Mutations in a minibinder against a polyhydroxyalkanoic acid system family protein

The site posed a problem of mixed chemistry: hydrophobic side chains from helices, strands and loops lay among charged and amide groups, so a partner had to cover nonpolar surface while accommodating polar neighbours. The target was a polyhydroxyalkanoic acid system family protein from a Planctomycetales bacterium, possibly a single domain of it. All structures and effects were computed, and none was measured experimentally.

Target sequence: MQPISIDIHHSLGKEEARRRIDAGFDKIRQQLVGGLGIMFKLDHKWNADRLELQGSGLGQRLQGYIDVFADRVTIQLELPALLAAAADAIADKVKRQSQVLLEDRNK

The starting binder, which met the site with two helices and served as the initial running best: NEEEEEEEEEEEEEAERLEKVVIRIGRIFFVLMIVAAIGTQIVRRIFREAGEEGAEEARRRAKRVMKRMVERAFEALDELDEAEDN

Backbone model:
């Protein structure tokens, strides 16, 4: 497995950041209820300030973690070996998603 | 107090951006599961067709196919994200 680690900075404090992360995950689950969501399972649970993520379906498993701090959030994704050839592209995609939103609003 | 209201609006906008980033990263995670599932079948076929003599070339082809599949999946996500932002 090839881990990917990304930091997202914020100034919300730990409690508000956890609340927003939890809300975002609930929206993802609701968007995935139909369609392909039947064939794949995405589970999450909080362990203190860490959100543990597990995805499974069709013989594949992905795991990830989100650690919440007062001034940042750290996201770690563990990729299946099959995706290792694309690990750089995956890391770039996740990084661009966080940077595009921040750059569009910051000046 | 108007200065306090401005600070609350800035905090709410930052919180909304964090929530949006989490949603987009979650979609990437889900799409990667789909790509891995489909890619497993394609890679098995590549190695089955190559036999023992072609294993090194089959490995290089499998890597190129997986990279292209991920790139195409991400292009589809970009189009979806743009539609929701407008």

Mutations refer to the binder, and the residues they contacted belong to the target unless marked otherwise.

Design 1. The mutation p.Glu14Asn shortened a first-helix residue that lay against target His10, Ser11 and Leu12 and hydrogen-bonded to Ser11. Predicted affinity was essentially unchanged. Asparagine kept only hydrogen bonding to Ser11, suggesting that the charge and packing mattered little.

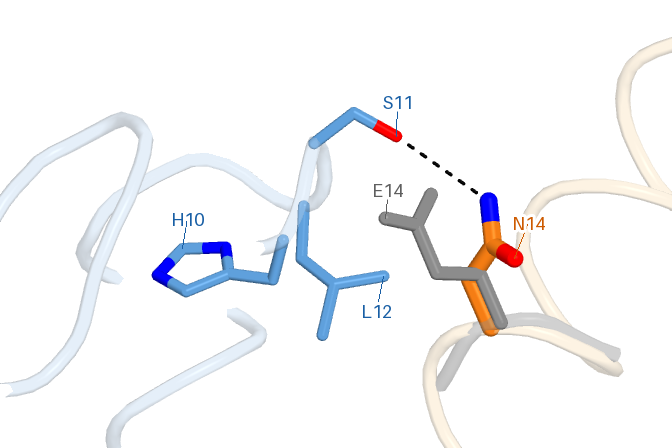
The mutation p.Glu14Asn beside His10, Ser11 and Leu12, with the old side chain gray, the new one orange and target residues blue. Each close-up shows one of several predicted models, with close polar atoms joined by dashes; the description keeps to bonds found in a majority of the models.

Design 2. In the first helix, p.Phe30Ile replaced a ring touching target Leu32, Leu36 and Phe40. The modelled interaction held steady. Isoleucine reached only Leu32, so a smaller hydrophobe apparently sufficed.

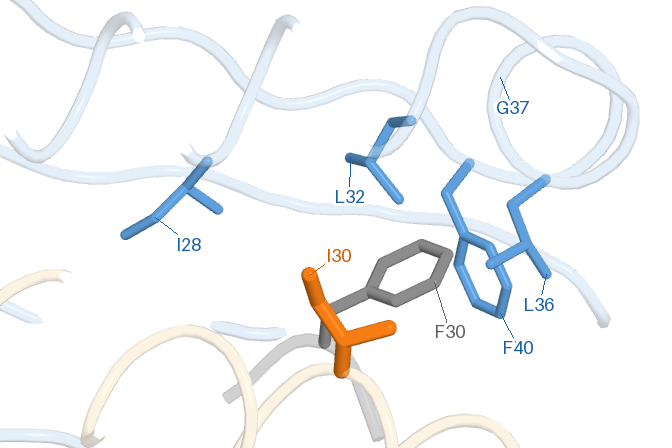
The mutation p.Phe30Ile near target Leu32, Leu36 and Phe40.

Design 3. Further along that helix, p.Ala37Pro altered a contact with target loop residue Leu58. Predicted affinity stayed level. Proline retained Leu58 and added Gln60, perhaps offsetting its usual cost to a helix.

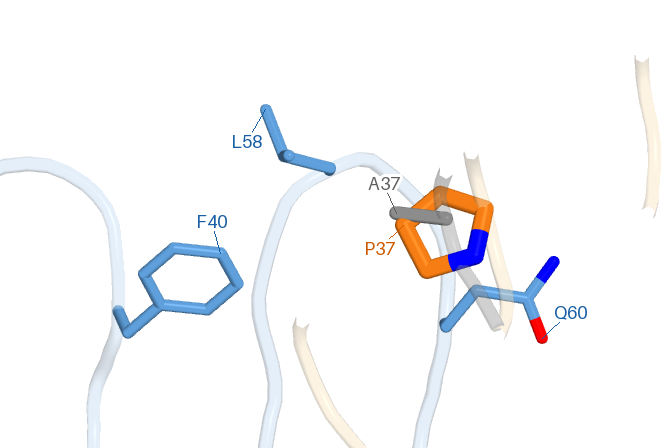
The mutation p.Ala37Pro near target Leu58 and Gln60.

Design 4. The first-helix mutation p.Ile28Arg put a charge where isoleucine had rested on target Lys93 and Val94. The modelled interaction was about as strong as before. Arginine lay against Gln97 instead, its long aliphatic stem possibly compensating for the lost packing.

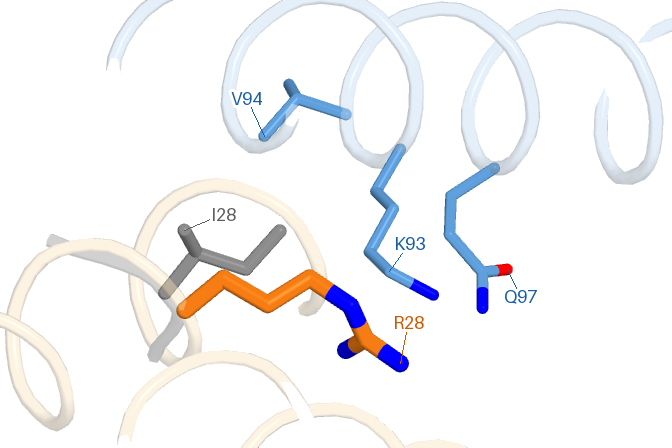
The mutation p.Ile28Arg near target Lys93, Val94 and Gln97.

Design 5. With p.Glu14Ser, the glutamate beside the target's His10–Leu12 loop was cut back. No appreciable change in predicted affinity followed. Serine only grazed the loop, implying that even the Ser11 hydrogen bonds were dispensable.

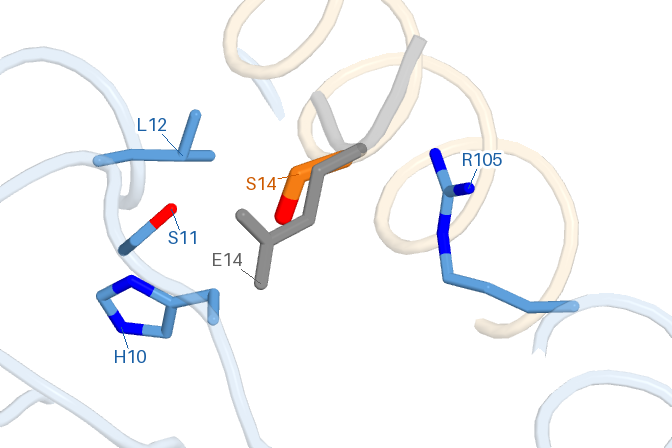
The mutation p.Glu14Ser beside target His10, Ser11 and Leu12.

Design 6. The first helix received p.Leu32Glu and p.Ala36Gly; the leucine had contacted target Leu83 and Ile90, and the alanine Gln60. Predicted affinity fell sharply. The binder could not be placed reliably, leaving new contacts unknown. A carboxylate among hydrophobes, a helix loosened by glycine, or both could have been responsible.

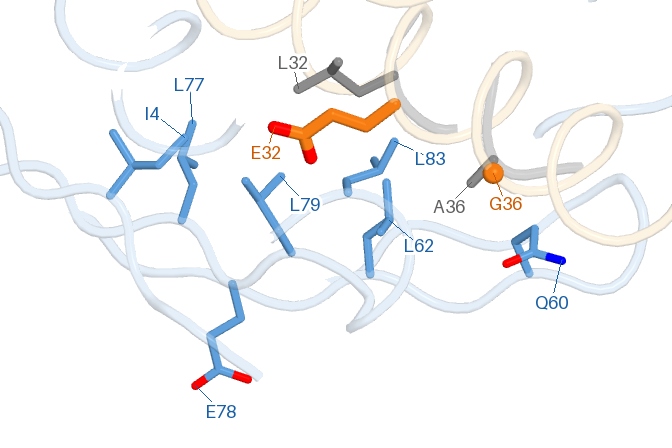
The mutations p.Leu32Glu and p.Ala36Gly near target Gln60, Leu62 and Leu83.

Design 7. In the first helix, p.Glu19Gln removed a charge paired with target Arg20 and Lys27, while p.Thr40Ile removed a hydroxyl bonded to Gln60. The modelled interaction hardly changed. Glutamine hydrogen-bonded to Arg20 and isoleucine met Leu82, so new contacts may have balanced those lost.

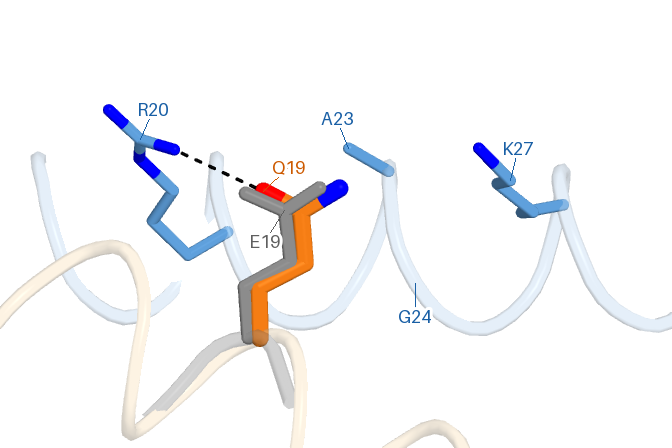
The mutation p.Glu19Gln near target Arg20 and Lys27.

Design 8. The first-helix pair p.Ile23Val and p.Ala36Gln changed residues touching, respectively, target Gly24, Lys27 and Ile28, and target Gln60. Predicted affinity rose, and this became the running best. Valine gave up Ile28, whereas glutamine reached Pro80 and hydrogen-bonded to Gln60 and the Arg61 backbone. An amide plausibly suited this polar strand edge, although neither mutation was tested alone.

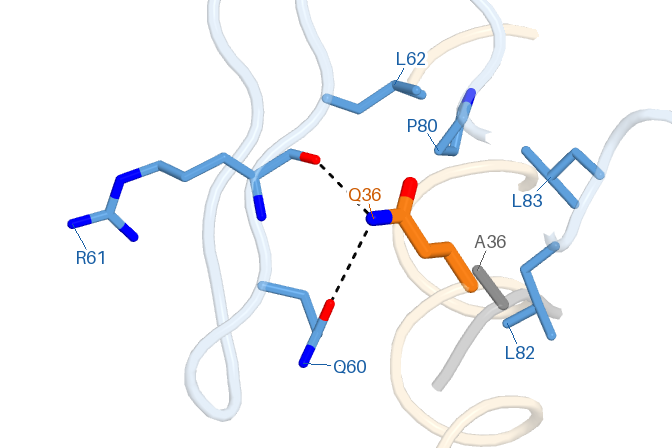
The mutation p.Ala36Gln near target Gln60, Arg61 and Pro80.

Design 9. Next, p.Glu14Leu replaced the partner of target Ser11, and p.Leu18Phe enlarged a first-helix residue contacting Ile8, Leu12 and Ala17. The modelled interaction got stronger, and both mutations were carried forward. Leu14 made little contact, while Phe18 settled among target His10, Leu12, Ala17, Arg20, Ile21 and Val73. Fuller occupation of this largely nonpolar pocket was the likelier explanation, though the pairing left that unproven.

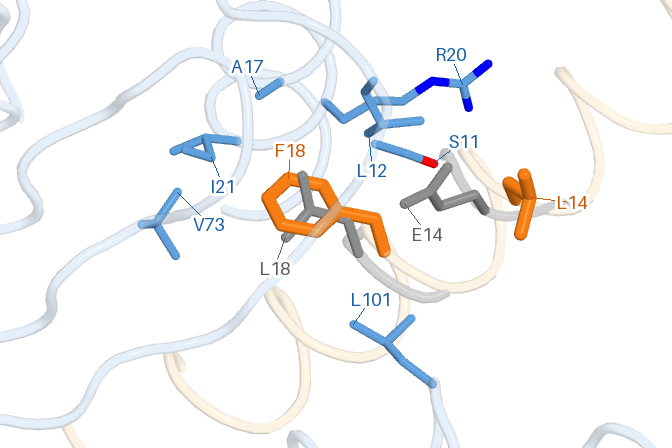
The mutations p.Leu18Phe and p.Glu14Leu near target Ser11, Leu12, Ala17, Ile21 and Val73.

Design 10. The mutations p.Arg44Ile, in the first helix, and p.Asp81Gln, in the second, replaced residues that merely brushed target Gln60 and Gln97, respectively. Predicted affinity remained similar. Neither replacement engaged the target appreciably, consistent with peripheral positions.

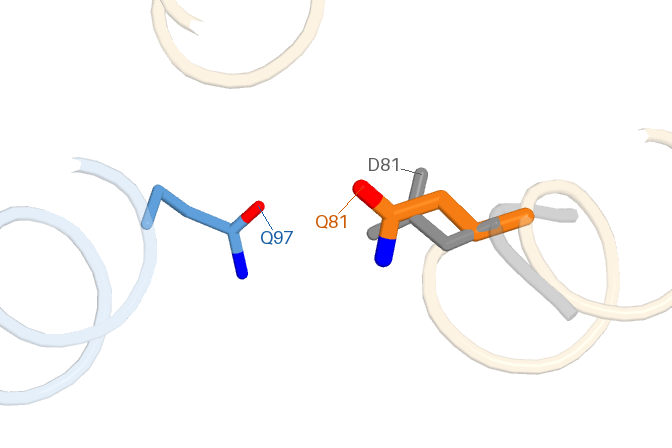
The mutation p.Asp81Gln near target Gln97.

Design 11. In the first helix, p.Arg24His and p.Leu32Ile changed residues lying against target Gln97 and Ile90, respectively. The modelled interaction became much weaker. Both contacts survived and isoleucine added Leu62, but binder Phe29 lost Leu53 and Gln63. A β-branched side chain might have disturbed the helix's seating, though the histidine could equally have contributed.

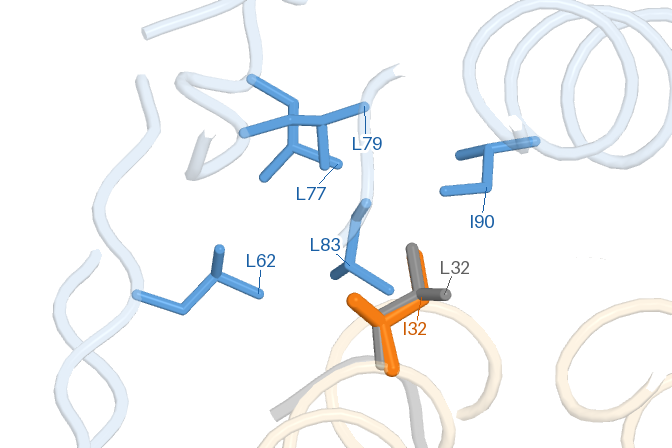
The mutation p.Leu32Ile near target Leu62 and Ile90.

Design 12. The single mutation p.Arg27Phe replaced a first-helix hydrogen-bond donor to target Gln31. A large fall in predicted affinity resulted. Phenylalanine found no lasting contact, suggesting that this position needed a long polar side chain able to reach the amide.

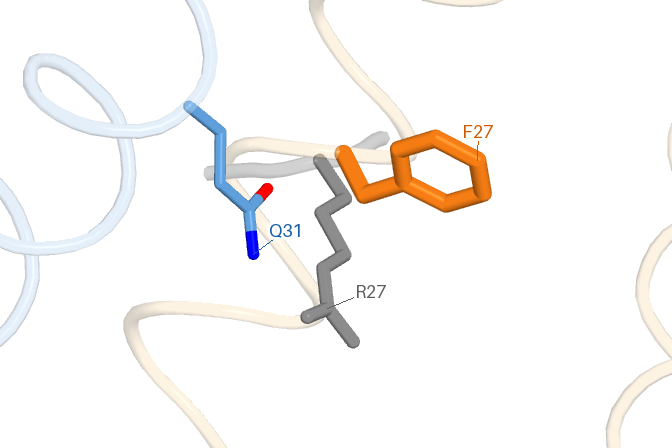
The mutation p.Arg27Phe near target Gln31.

Design 13. With p.Phe18Tyr, a hydroxyl was added to the ring enclosed by target Leu12, Ile21, Val73 and their neighbours. The modelled interaction weakened. Tyrosine kept the other pocket contacts but lost Val73, probably because the hydroxyl fitted poorly at the nonpolar floor.

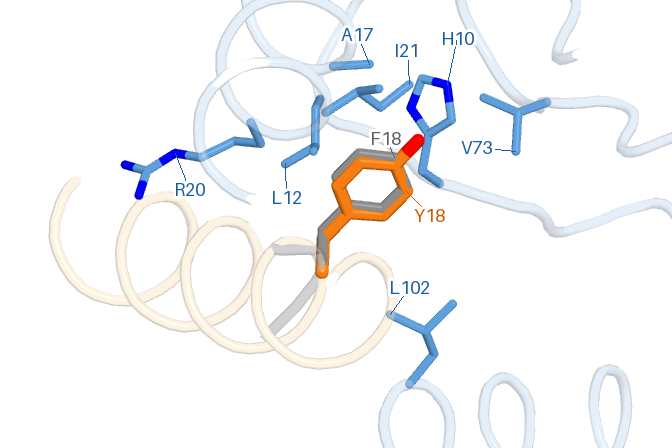
The mutation p.Phe18Tyr near target Leu12, Ile21 and Val73.

Design 14. Late in the first helix, p.Val43Phe enlarged a residue touching target Leu82. Predicted affinity was comparable to that of the running best. The ring also touched only Leu82, so its extra bulk apparently went unused.

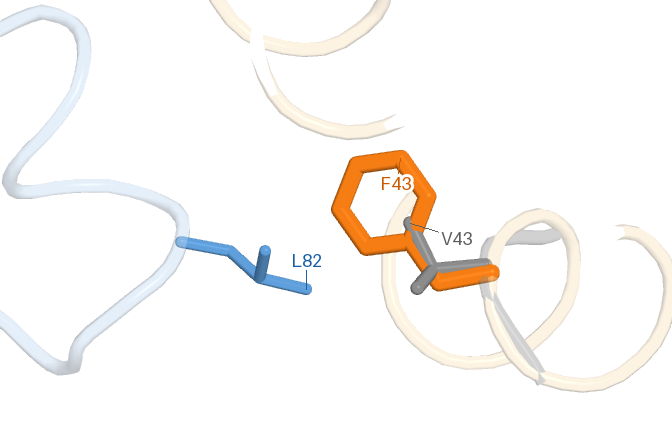
The mutation p.Val43Phe beside target Leu82.

Design 15. The mutation p.Ile28Gln replaced a first-helix contact with target Lys93, Val94 and Gln97, and p.Lys67Val a second-helix contact with Ala85. Predicted affinity fell steeply. Glutamine retained only Gln97, through a hydrogen bond, and valine met Ala86. Because arginine had been tolerated at position 28 in the starting binder, lost hydrophobic packing there was an incomplete explanation; valine's poor helix propensity may have contributed.

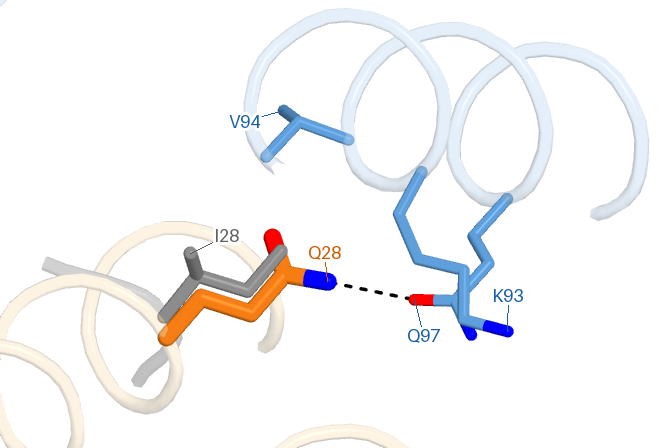
The mutation p.Ile28Gln near target Lys93, Val94 and Gln97.

Design 16. In the second helix, p.Lys63Leu exchanged a charged residue resting on target Ala85. The modelled interaction strengthened, giving a new running best. Leucine kept that contact, and binder Leu32 regained target Leu83. An uncharged, helix-favoring side chain probably matched the alanine's methyl surface better.

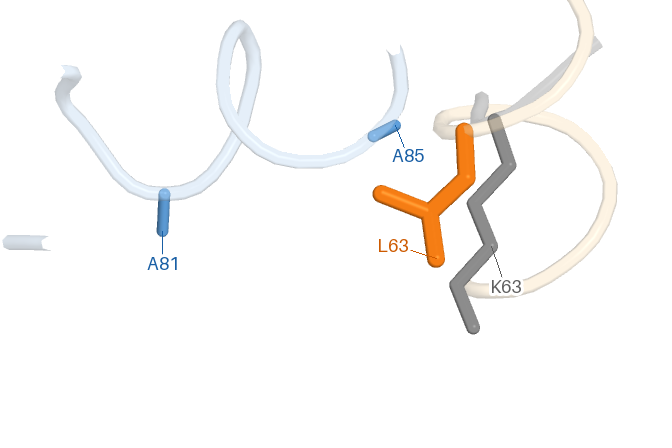
The mutation p.Lys63Leu near target Ala81 and Ala85.

Design 17. The mutations p.Ala37Asp and p.Phe74Tyr affected a first-helix contact with target Phe40, Leu58 and Gln60 and a second-helix contact with Ile90 and Lys93. The modelled interaction was far weaker. Aspartate kept only Leu58, while tyrosine preserved both partners. Either new polar group might have been costly beside hydrophobic surface.

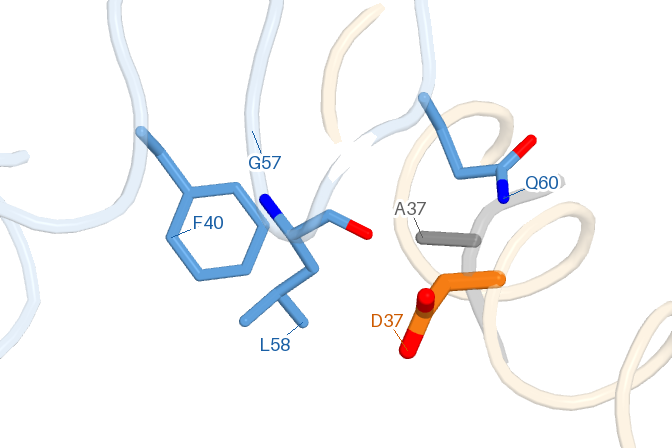
The mutation p.Ala37Asp near target Phe40, Leu58 and Gln60.

Design 18. Here p.Ala15Gln lengthened a first-helix residue facing target Leu12, Glu16 and Arg20, and p.Phe74Val shrank the ring on Ile90 and Lys93. Predicted affinity fell substantially. Glutamine added a hydrogen bond to Arg20, but valine lost Ile90, and binder Arg27 lost its bond to Gln31. Reduced hydrophobic cover was a plausible cause, though it was not isolated.

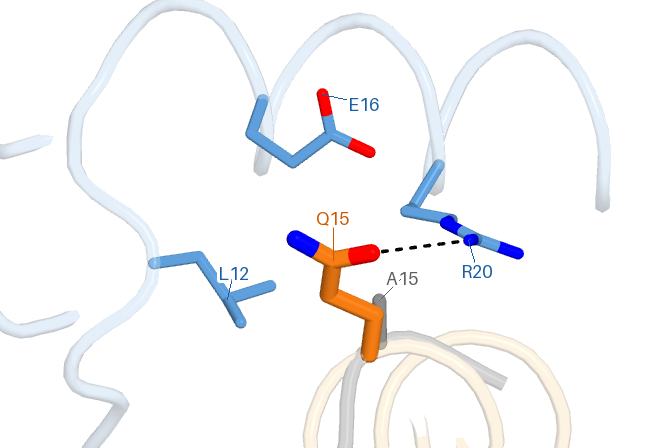
The mutation p.Ala15Gln near target Leu12, Glu16 and Arg20.

Design 19. In the first helix, p.Phe30Tyr modified the ring on target Leu32 and Phe40, and p.Met33Arg replaced a residue lying across Gly55, Ser56 and Gln60–Leu62. Predicted affinity fell. Tyrosine kept its contacts, and arginine hydrogen-bonded to the backbone of Phe40, Lys41 and Ser56, while binder Phe29 lost Gln54 and Gly55. The new bonds may not have repaid the burial of polar groups from either mutation.

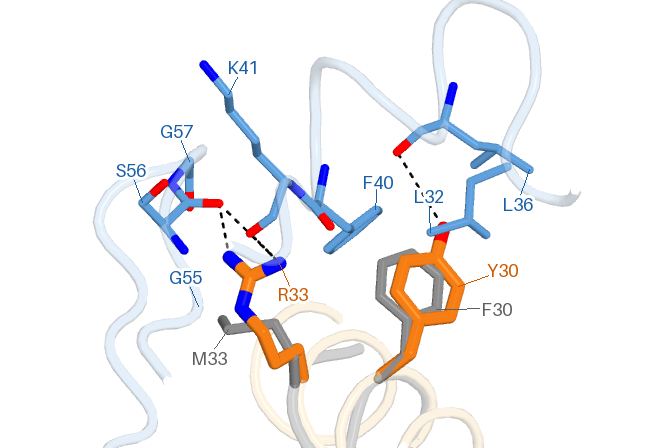
The mutations p.Met33Arg and p.Phe30Tyr near target Leu32, Phe40, Lys41 and Ser56.

Design 16 was the best overall, combining p.Glu14Leu, p.Leu18Phe, p.Ile23Val, p.Ala36Gln and p.Lys63Leu. Its interface was confidently modelled, and its predicted affinity was far above that of the starting binder.

Final sequence: NEEEEEEEEEEEELAERFEKVVVRIGRIFFVLMIVQAIGTQIVRRIFREAGEEGAEEARRRALRVMKRMVERAFEALDELDEAEDN

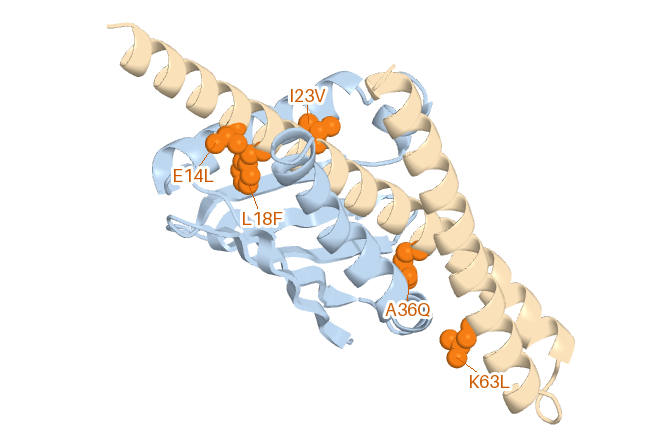
The final complex, with the target pale blue, the binder pale orange and side chains differing from the start shown as orange spheres.

The predictions favored a hydrophobic first-helix face with selected polar contacts. Single mutations supported phenylalanine over tyrosine at binder position 18, in the target's Leu12–Ile21–Val73 pocket; arginine over phenylalanine at 27, facing Gln31; and leucine over lysine at 63, against Ala85. Paired mutations more tentatively supported glutamine at 36 beside target Gln60, leucine at 32 and phenylalanine at 74 against Ile90, methionine at 33 across the strands, and an uncharged residue at 37. Binder Ile25 and Phe29 also packed against the strands but were never varied. Positions 14, 30, 43, 44 and 81 tolerated the substitutions made in designs with unchanged predicted affinity. The predictions argued against a hydroxyl in the position 18 pocket or losing the Gln31 hydrogen bond and, less certainly, against charges at 32, 33 or 37 and a smaller side chain at 74.